Interviewer: The target is sporulation initiation phosphotransferase F.

Target sequence: MCEIRPVPGDHPFSILITDDDSETRESLREIFEPAGYRTLLAETGEEALDIAQAEDVHLALMDMHLPRISGLETMQLIRQIKGVLPMILISADQDDNLLRKALSAHAFCVLAKPVSRHVVIYVVSRAMEKFYRADPPGAVG

Starting binder: QKRLSKKSEKEYRKAYEELKKDFEGILEEFRSKLEDEELREEAENVLKNFAQQFEFLKLWFESQ

In silico complex, binder last:
Amino acid sequence: MCEIRPVPGDHPFSILITDDDSETRESLREIFEPAGYRTLLAETGEEALDIAQAEDVHLALMDMHLPRISGLETMQLIRQIKGVLPMILISADQDDNLLRKALSAHAFCVLAKPVSRHVVIYVVSRAMEKFYRADPPGAVG
Amino acid sequence: QKRLSKKSEKEYRKAYEELKKDFEGILEEFRSKLEDEELREEAENVLKNFAQQFEFLKLWFESQ
Repeated sequence: MCEIRPVPGDHPFSILITDDDSETRESLREIFEPAGYRTLLAETGEEALDIAQAEDVHLALMDMHLPRISGLETMQLIRQIKGVLPMILISADQDDNLLRKALSAHAFCVLAKPVSRHVVIYVVSRAMEKFYRADPPGAVG
Repeated sequence: QKRLSKKSEKEYRKAYEELKKDFEGILEEFRSKLEDEELREEAENVLKNFAQQFEFLKLWFESQ
């Protein structure tokens, strides 16, 4: 057996960006592609689900307000087919009810609009570190 | 009904300390922007989003 398995990092990590507003999708792409990520763009929850099934996706940014199925509903559907995928919900409304529903869908976090470059880069970096960094044996003492 | 496992409490404490450390770094970086009226709104939005991360963590802990 090969001692070393190829890690997903042989290719850029892929971020699925789902928002029905094209300016927002392009804005997020312009943040993450120069930072070395591959971006996958969706306008709807249905398209996001199709991409999550067909592509190697490492993180999803999901706007709450989407046509037909909401971002939260989309996350719940994607969770049924991808067990370990950090998903970040973006919403104008952040009451306790939304936060509890996002928690139930196993969201990594929820971000409040308007979202700055600083915040979105930070939370994506945190999620990538947590989900895709190898844990050495006995490293946390 | 609020009895939580030692594992969940340890995970909460670790996550809380990491978030606190990150928040302190961002606050230091944004300190001058909070004093500038033109930049204050952006800085406050960043801090609001970080405060929400603490609330999300608290809700996670309560659901364990």

All structures and outcomes here are predictions, with no measurements behind them.

What does glutamine in place of the binder's Asn49 do?

Designer: Asn49, on helix 2, hydrogen-bonds to the target's Ala112 backbone and touches its Val119. The edit is predicted to impair binding. No reliable pose emerges; the longer amide may overshoot that backbone.

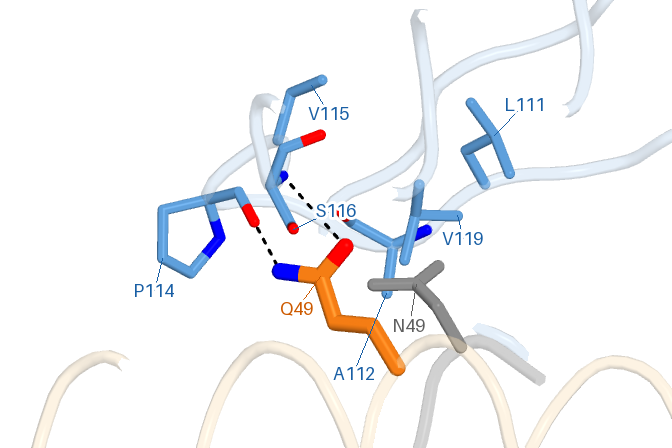
Glutamine (orange) in place of Asn49 (gray), with target Ala112 and Val119 (blue). Each close-up shows one of several predicted models, with close polar atoms joined by dashes; only those that persist from model to model count as bonds in the text.

Interviewer: And glycine in place of Val46?

Designer: This helix 2 valine rests against target Val119. The design is inferior by the score, and its placement is uncertain. Glycine probably sacrifices packing and loosens the helix.

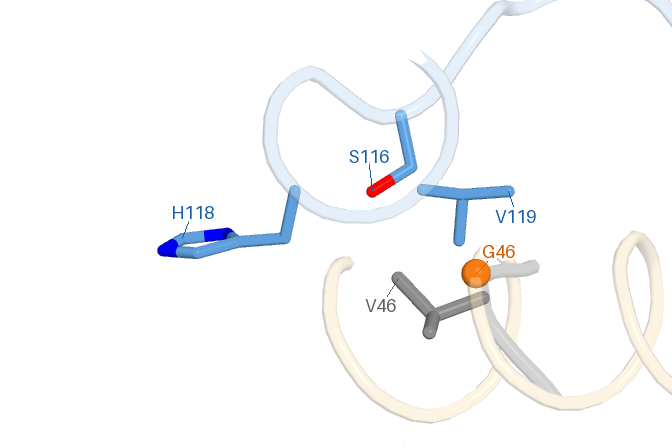
Glycine in place of Val46, with target His118 and Val119.

Interviewer: Valine in place of Ala43, with methionine in place of Gln52?

Designer: On helix 2, Ala43 has no steady partner, while Gln52 touches target Gln94 and Leu99 and hydrogen-bonds to the Val110 backbone. The pair is predicted to be damaging. Docking is unresolved; methionine cannot make that bond, but either edit could be responsible.

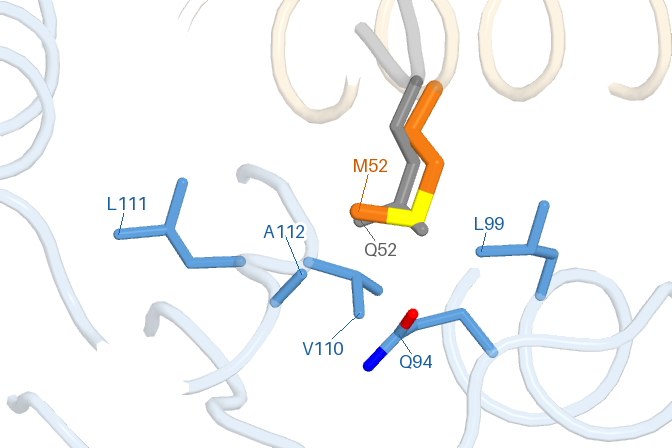
Methionine in place of Gln52, with target Gln94, Leu99 and Val110.

Interviewer: Arginine in place of Lys48?

Designer: Lys48, on helix 2, grazes target Gln94, Ala112 and Lys113. The design is predicted to bind worse. It has no dependable pose, and those faint contacts don't explain why.

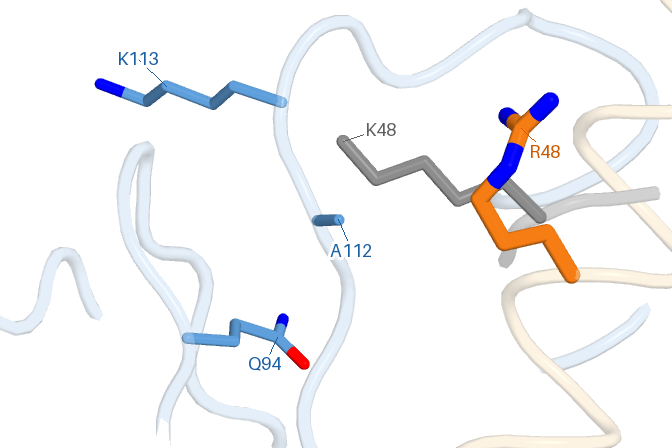
Arginine in place of Lys48, with target Gln94, Ala112 and Lys113.

Interviewer: What about methionine in place of Asp22, plus isoleucine in place of Asn49?

Designer: Asp22, on helix 1, hydrogen-bonds to target Tyr122, and Asn49 to the target's Ala112 backbone. Together the edits are predicted to destabilize the complex. The geometry is uncertain, though losing either bond could matter.

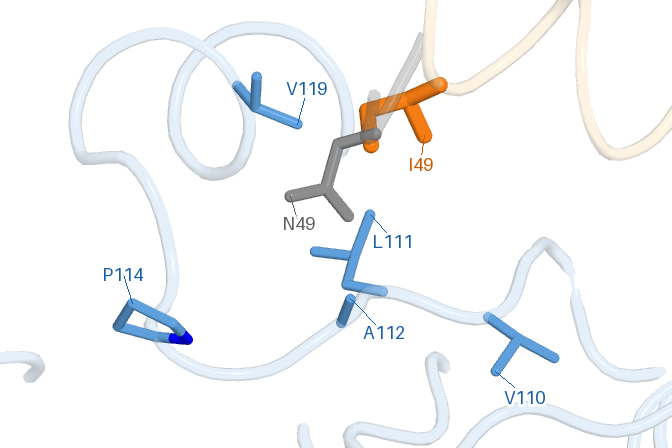
Isoleucine in place of Asn49, with target Ala112 and Val119.

Interviewer: Arginine in place of Glu55?

Designer: Glu55, on helix 2, sits near the target's likewise negative Asp96. The edit is predicted to improve binding, and this design replaces the start as the parent for further edits. Arg55 forms a salt bridge with Asp96, plausibly turning repulsion into attraction. Binder Asn45 gains a hydrogen bond to the target's Pro114 backbone, while Gln53 releases target Cys109 and Val110.

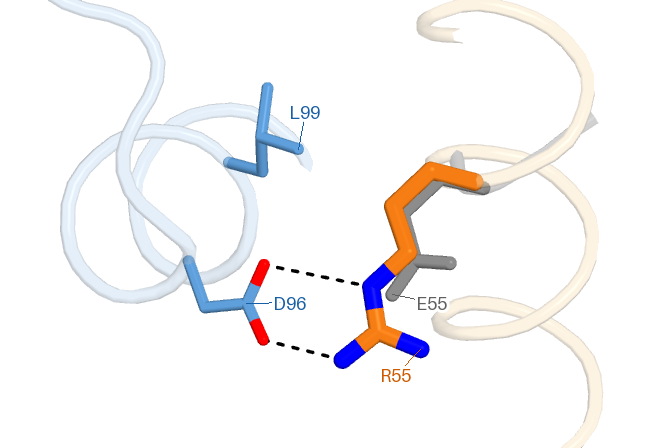
Arginine in place of Glu55, with target Asp96 and Leu99.

Interviewer: Lysine in place of Gln53?

Designer: Here Gln53, on helix 2, only brushes target Tyr122 and Val123. The design is far inferior by the score. No pose is trustworthy; a charge may be costly in these largely nonpolar surroundings.

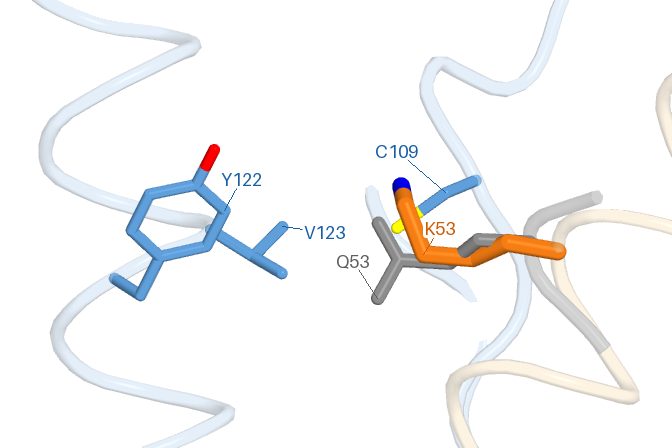
Lysine in place of Gln53, with target Cys109, Tyr122 and Val123.

Interviewer: Arginine in place of Asn45?

Designer: Asn45, on helix 2, hydrogen-bonds to the target's loop backbone at Pro114 and Ser116. The edit is predicted to be advantageous and is kept. Arg45 lies against both residues, perhaps helped by its length. Binder Glu42 gains a hydrogen bond to target Ser116 and Leu19 meets target Tyr122, although Lys33 loses its bond to target His118.

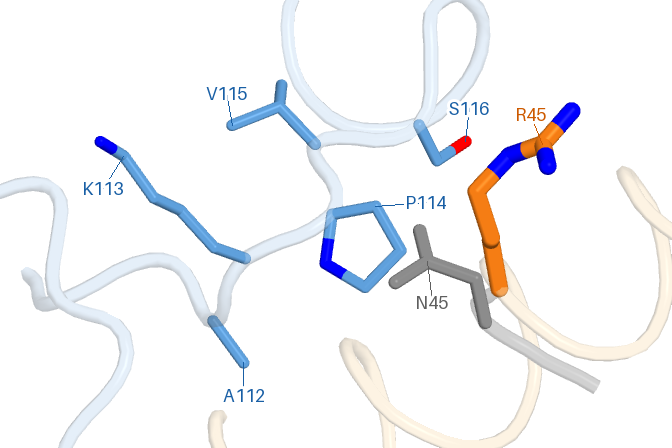
Arginine in place of Asn45, with target Pro114 and Ser116.

Interviewer: Isoleucine in place of Glu62?

Designer: Glu62, near the end of helix 2, makes no lasting target contact. The design is predicted to bind far worse. Its pose is unsettled, and the contacts offer no explanation.

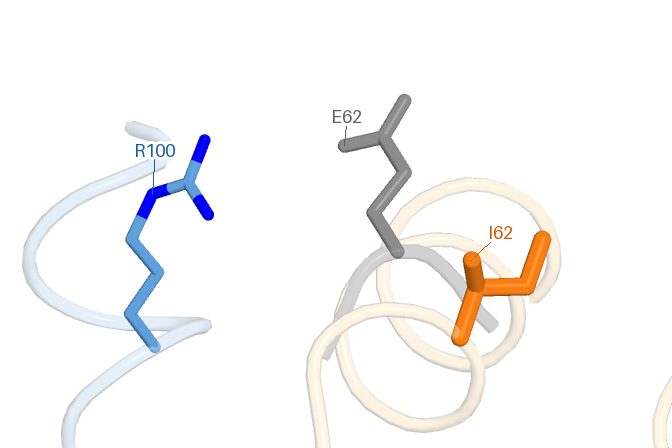
Isoleucine in place of Glu62, overlaid on the parent's pose, with target Arg100.

Interviewer: How does tyrosine fare in place of Arg45?

Designer: Arg45 leans on target Pro114 and Ser116. Tyrosine is predicted to destabilize the complex greatly. No clear arrangement emerges; a rigid ring may fit this loop poorly.

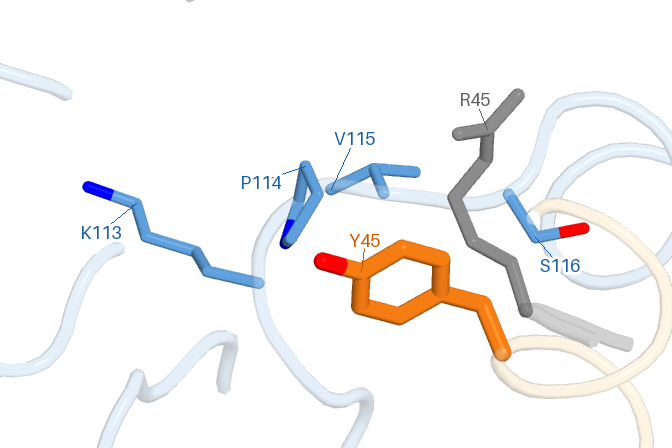
Tyrosine in place of Arg45, with target Pro114 and Ser116.

Interviewer: And tyrosine in place of Arg55?

Designer: In this parent, Arg55 contacts target Leu99. The edit is predicted to be very damaging. Placement is doubtful, but losing the positive charge near target Asp96 is a plausible cause.

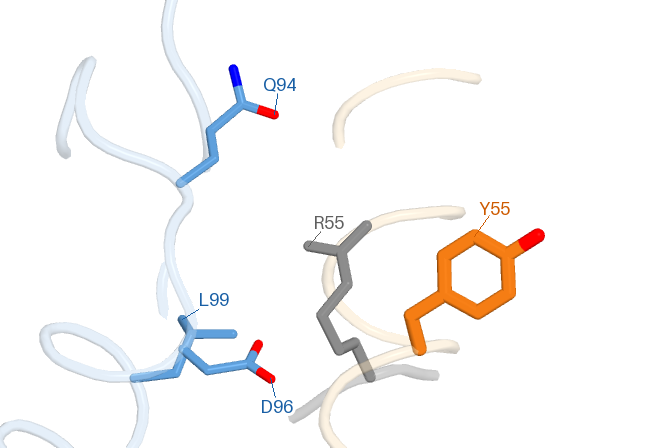
Tyrosine in place of Arg55, overlaid on the parent's pose, with target Asp96 and Leu99.

Interviewer: Isoleucine in place of Gln53?

Designer: In the current parent, Gln53 touches target Cys109 and hydrogen-bonds to the Val110 backbone. The design is superior by the score and becomes the parent. Ile53 meets target Leu111, suggesting this strand suits a hydrophobic neighbor. Binder Asn49 gains a bond to the target backbone at Pro114, while Gln52 loses its bond to target Val110.

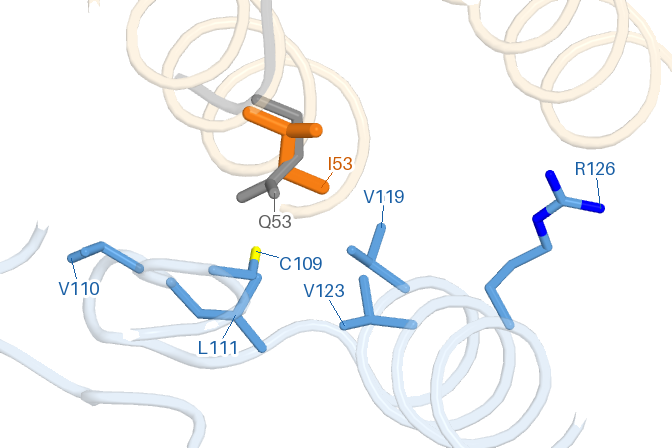
Isoleucine in place of Gln53, with target Cys109, Val110 and Leu111.

Interviewer: Glutamine in place of Glu42?

Designer: Glu42, on helix 2, hydrogen-bonds to target Ser116 and His118 and to the backbone of Arg117 and His118. The edit is predicted to impair binding severely. Gln42 merely skims His118. Exposed backbone NH groups at the start of this target helix probably favor a negative carboxylate.

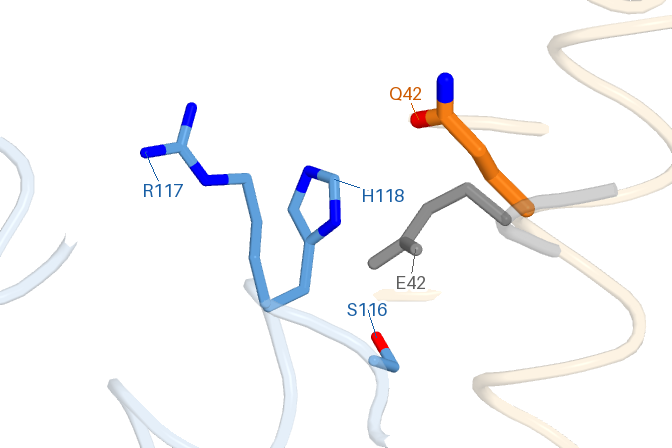
Glutamine in place of Glu42, with target Ser116, Arg117 and His118.

Interviewer: Valine in place of Asn49?

Designer: Asn49 now bonds to the target backbone at Ala112 and Pro114 and touches Val119. The design is predicted to bind much worse. It lacks a convincing pose, presumably because valine's side chain cannot hydrogen-bond.

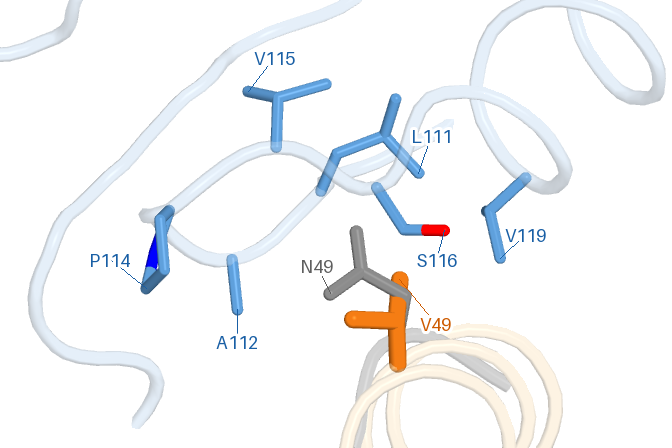
Valine in place of Asn49, with target Ala112, Pro114 and Val119.

Interviewer: Lysine in place of Glu18, together with arginine in place of Lys48?

Designer: Glu18, on helix 1, forms a salt bridge with target Arg126; Lys48 touches target Ala112 and bonds to the Lys113 backbone. The pair is predicted to stabilize the complex, and both carry forward. Lys18 rests against Arg126 despite their like charges, and Arg48 hardly reaches target Pro114. Binder Asp22 now bridges to Arg126, and Asn49 bonds to the target's Ser116 backbone. Those gains may compensate, but neither edit can be credited alone.

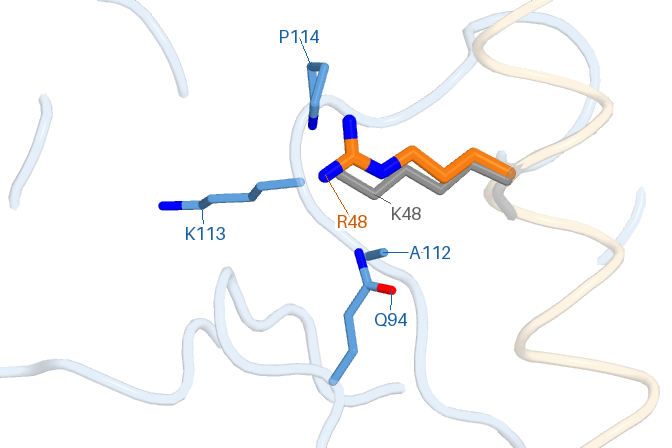
Arginine in place of Lys48, with target Ala112, Lys113 and Pro114.

Interviewer: Histidine in place of Arg45?

Designer: Arg45 still lies along target Pro114 and Ser116. The design is inferior by the score. Histidine touches the same residues, so the contacts leave the difference unexplained.

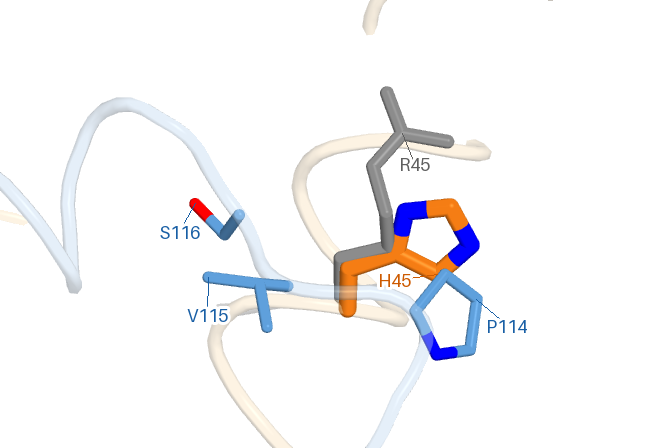
Histidine in place of Arg45, with target Pro114 and Ser116.

Interviewer: Leucine in place of Ile53?

Designer: Ile53 nestles against target Cys109 and Leu111. Leucine is predicted to be tolerated, with about no change, so the parent stays. It contacts target Cys109 and Val123, suggesting either aliphatic shape serves.

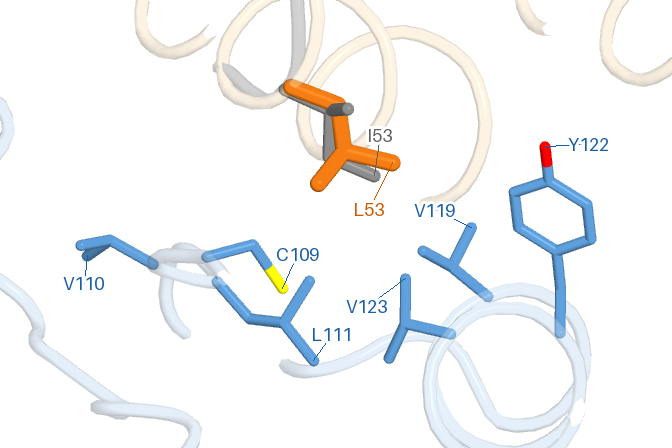
Leucine in place of Ile53, with target Cys109, Leu111 and Val123.

Interviewer: Asparagine in place of Arg48, and tyrosine in place of Trp60?

Designer: Arg48 grazes target Pro114, and Trp60, on helix 2, covers target Leu103. Predicted binding is about the same, and the parent is retained. Asn48 brushes target Ala112 and Lys113, while Tyr60 keeps the Leu103 contact, where either ring may suffice.

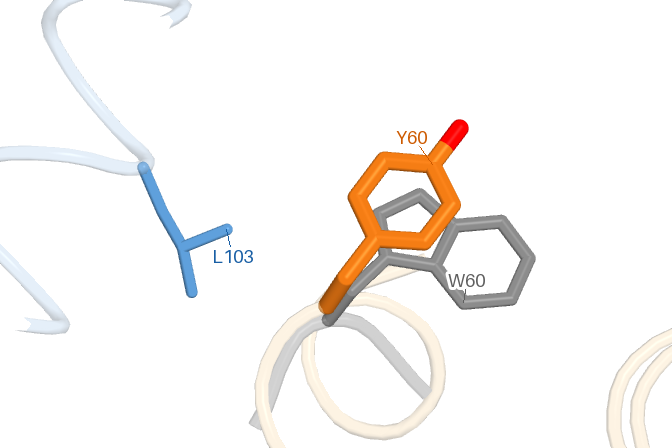
Tyrosine in place of Trp60, with target Leu103.

Interviewer: Which design is best overall?

Designer: The one carrying Lys18, Arg45, Arg48, Ile53 and Arg55. It is predicted to bind far better than the start, with a confidently modelled interface.

Its sequence: QKRLSKKSEKEYRKAYEKLKKDFEGILEEFRSKLEDEELREEAERVLRNFAQIFRFLKLWFESQ

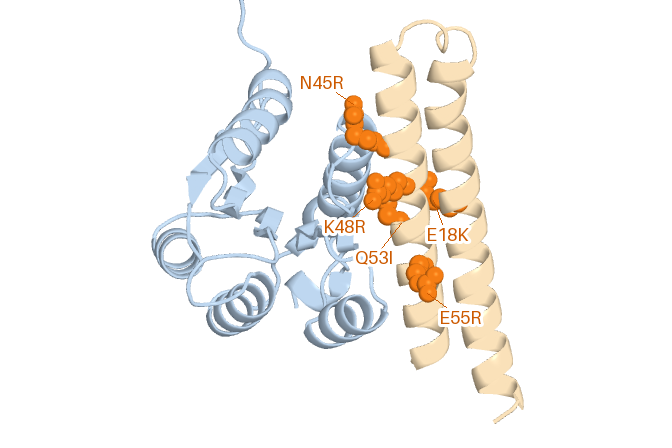
The final complex, target pale blue and binder pale orange, with side chains that differ from the start as orange spheres.

Interviewer: What does this target want from a binder?

Designer: The predictions favor precise polar anchors on helix 2: a carboxylate at 42 for target Ser116 through His118, asparagine at 49 for the target backbone around Ala112, and arginine at 55 opposite target Asp96. They also favor arginine at 45 along target Pro114, and isoleucine or leucine at 53 beside target Cys109.

In the model, binder Phe56, Leu59 and Trp60 cover the hydrophobic patch around target Leu99 and Leu103, Val46 and Phe50 meet target Val119, and Gln52 bonds to the target's Val110 backbone. Helix 1 lines target His118, Tyr122 and Arg126, with binder Asp22 supplying polar bonds. Most of these supporting positions are not tested alone.

The predictions argue against neutralizing Glu42, lengthening Asn49 or making it nonpolar, glycine at 46, lysine at 53, rings at 45, and glutamate or tyrosine at 55. They also disfavor isoleucine at 62, so a position without steady contacts is not necessarily free to change.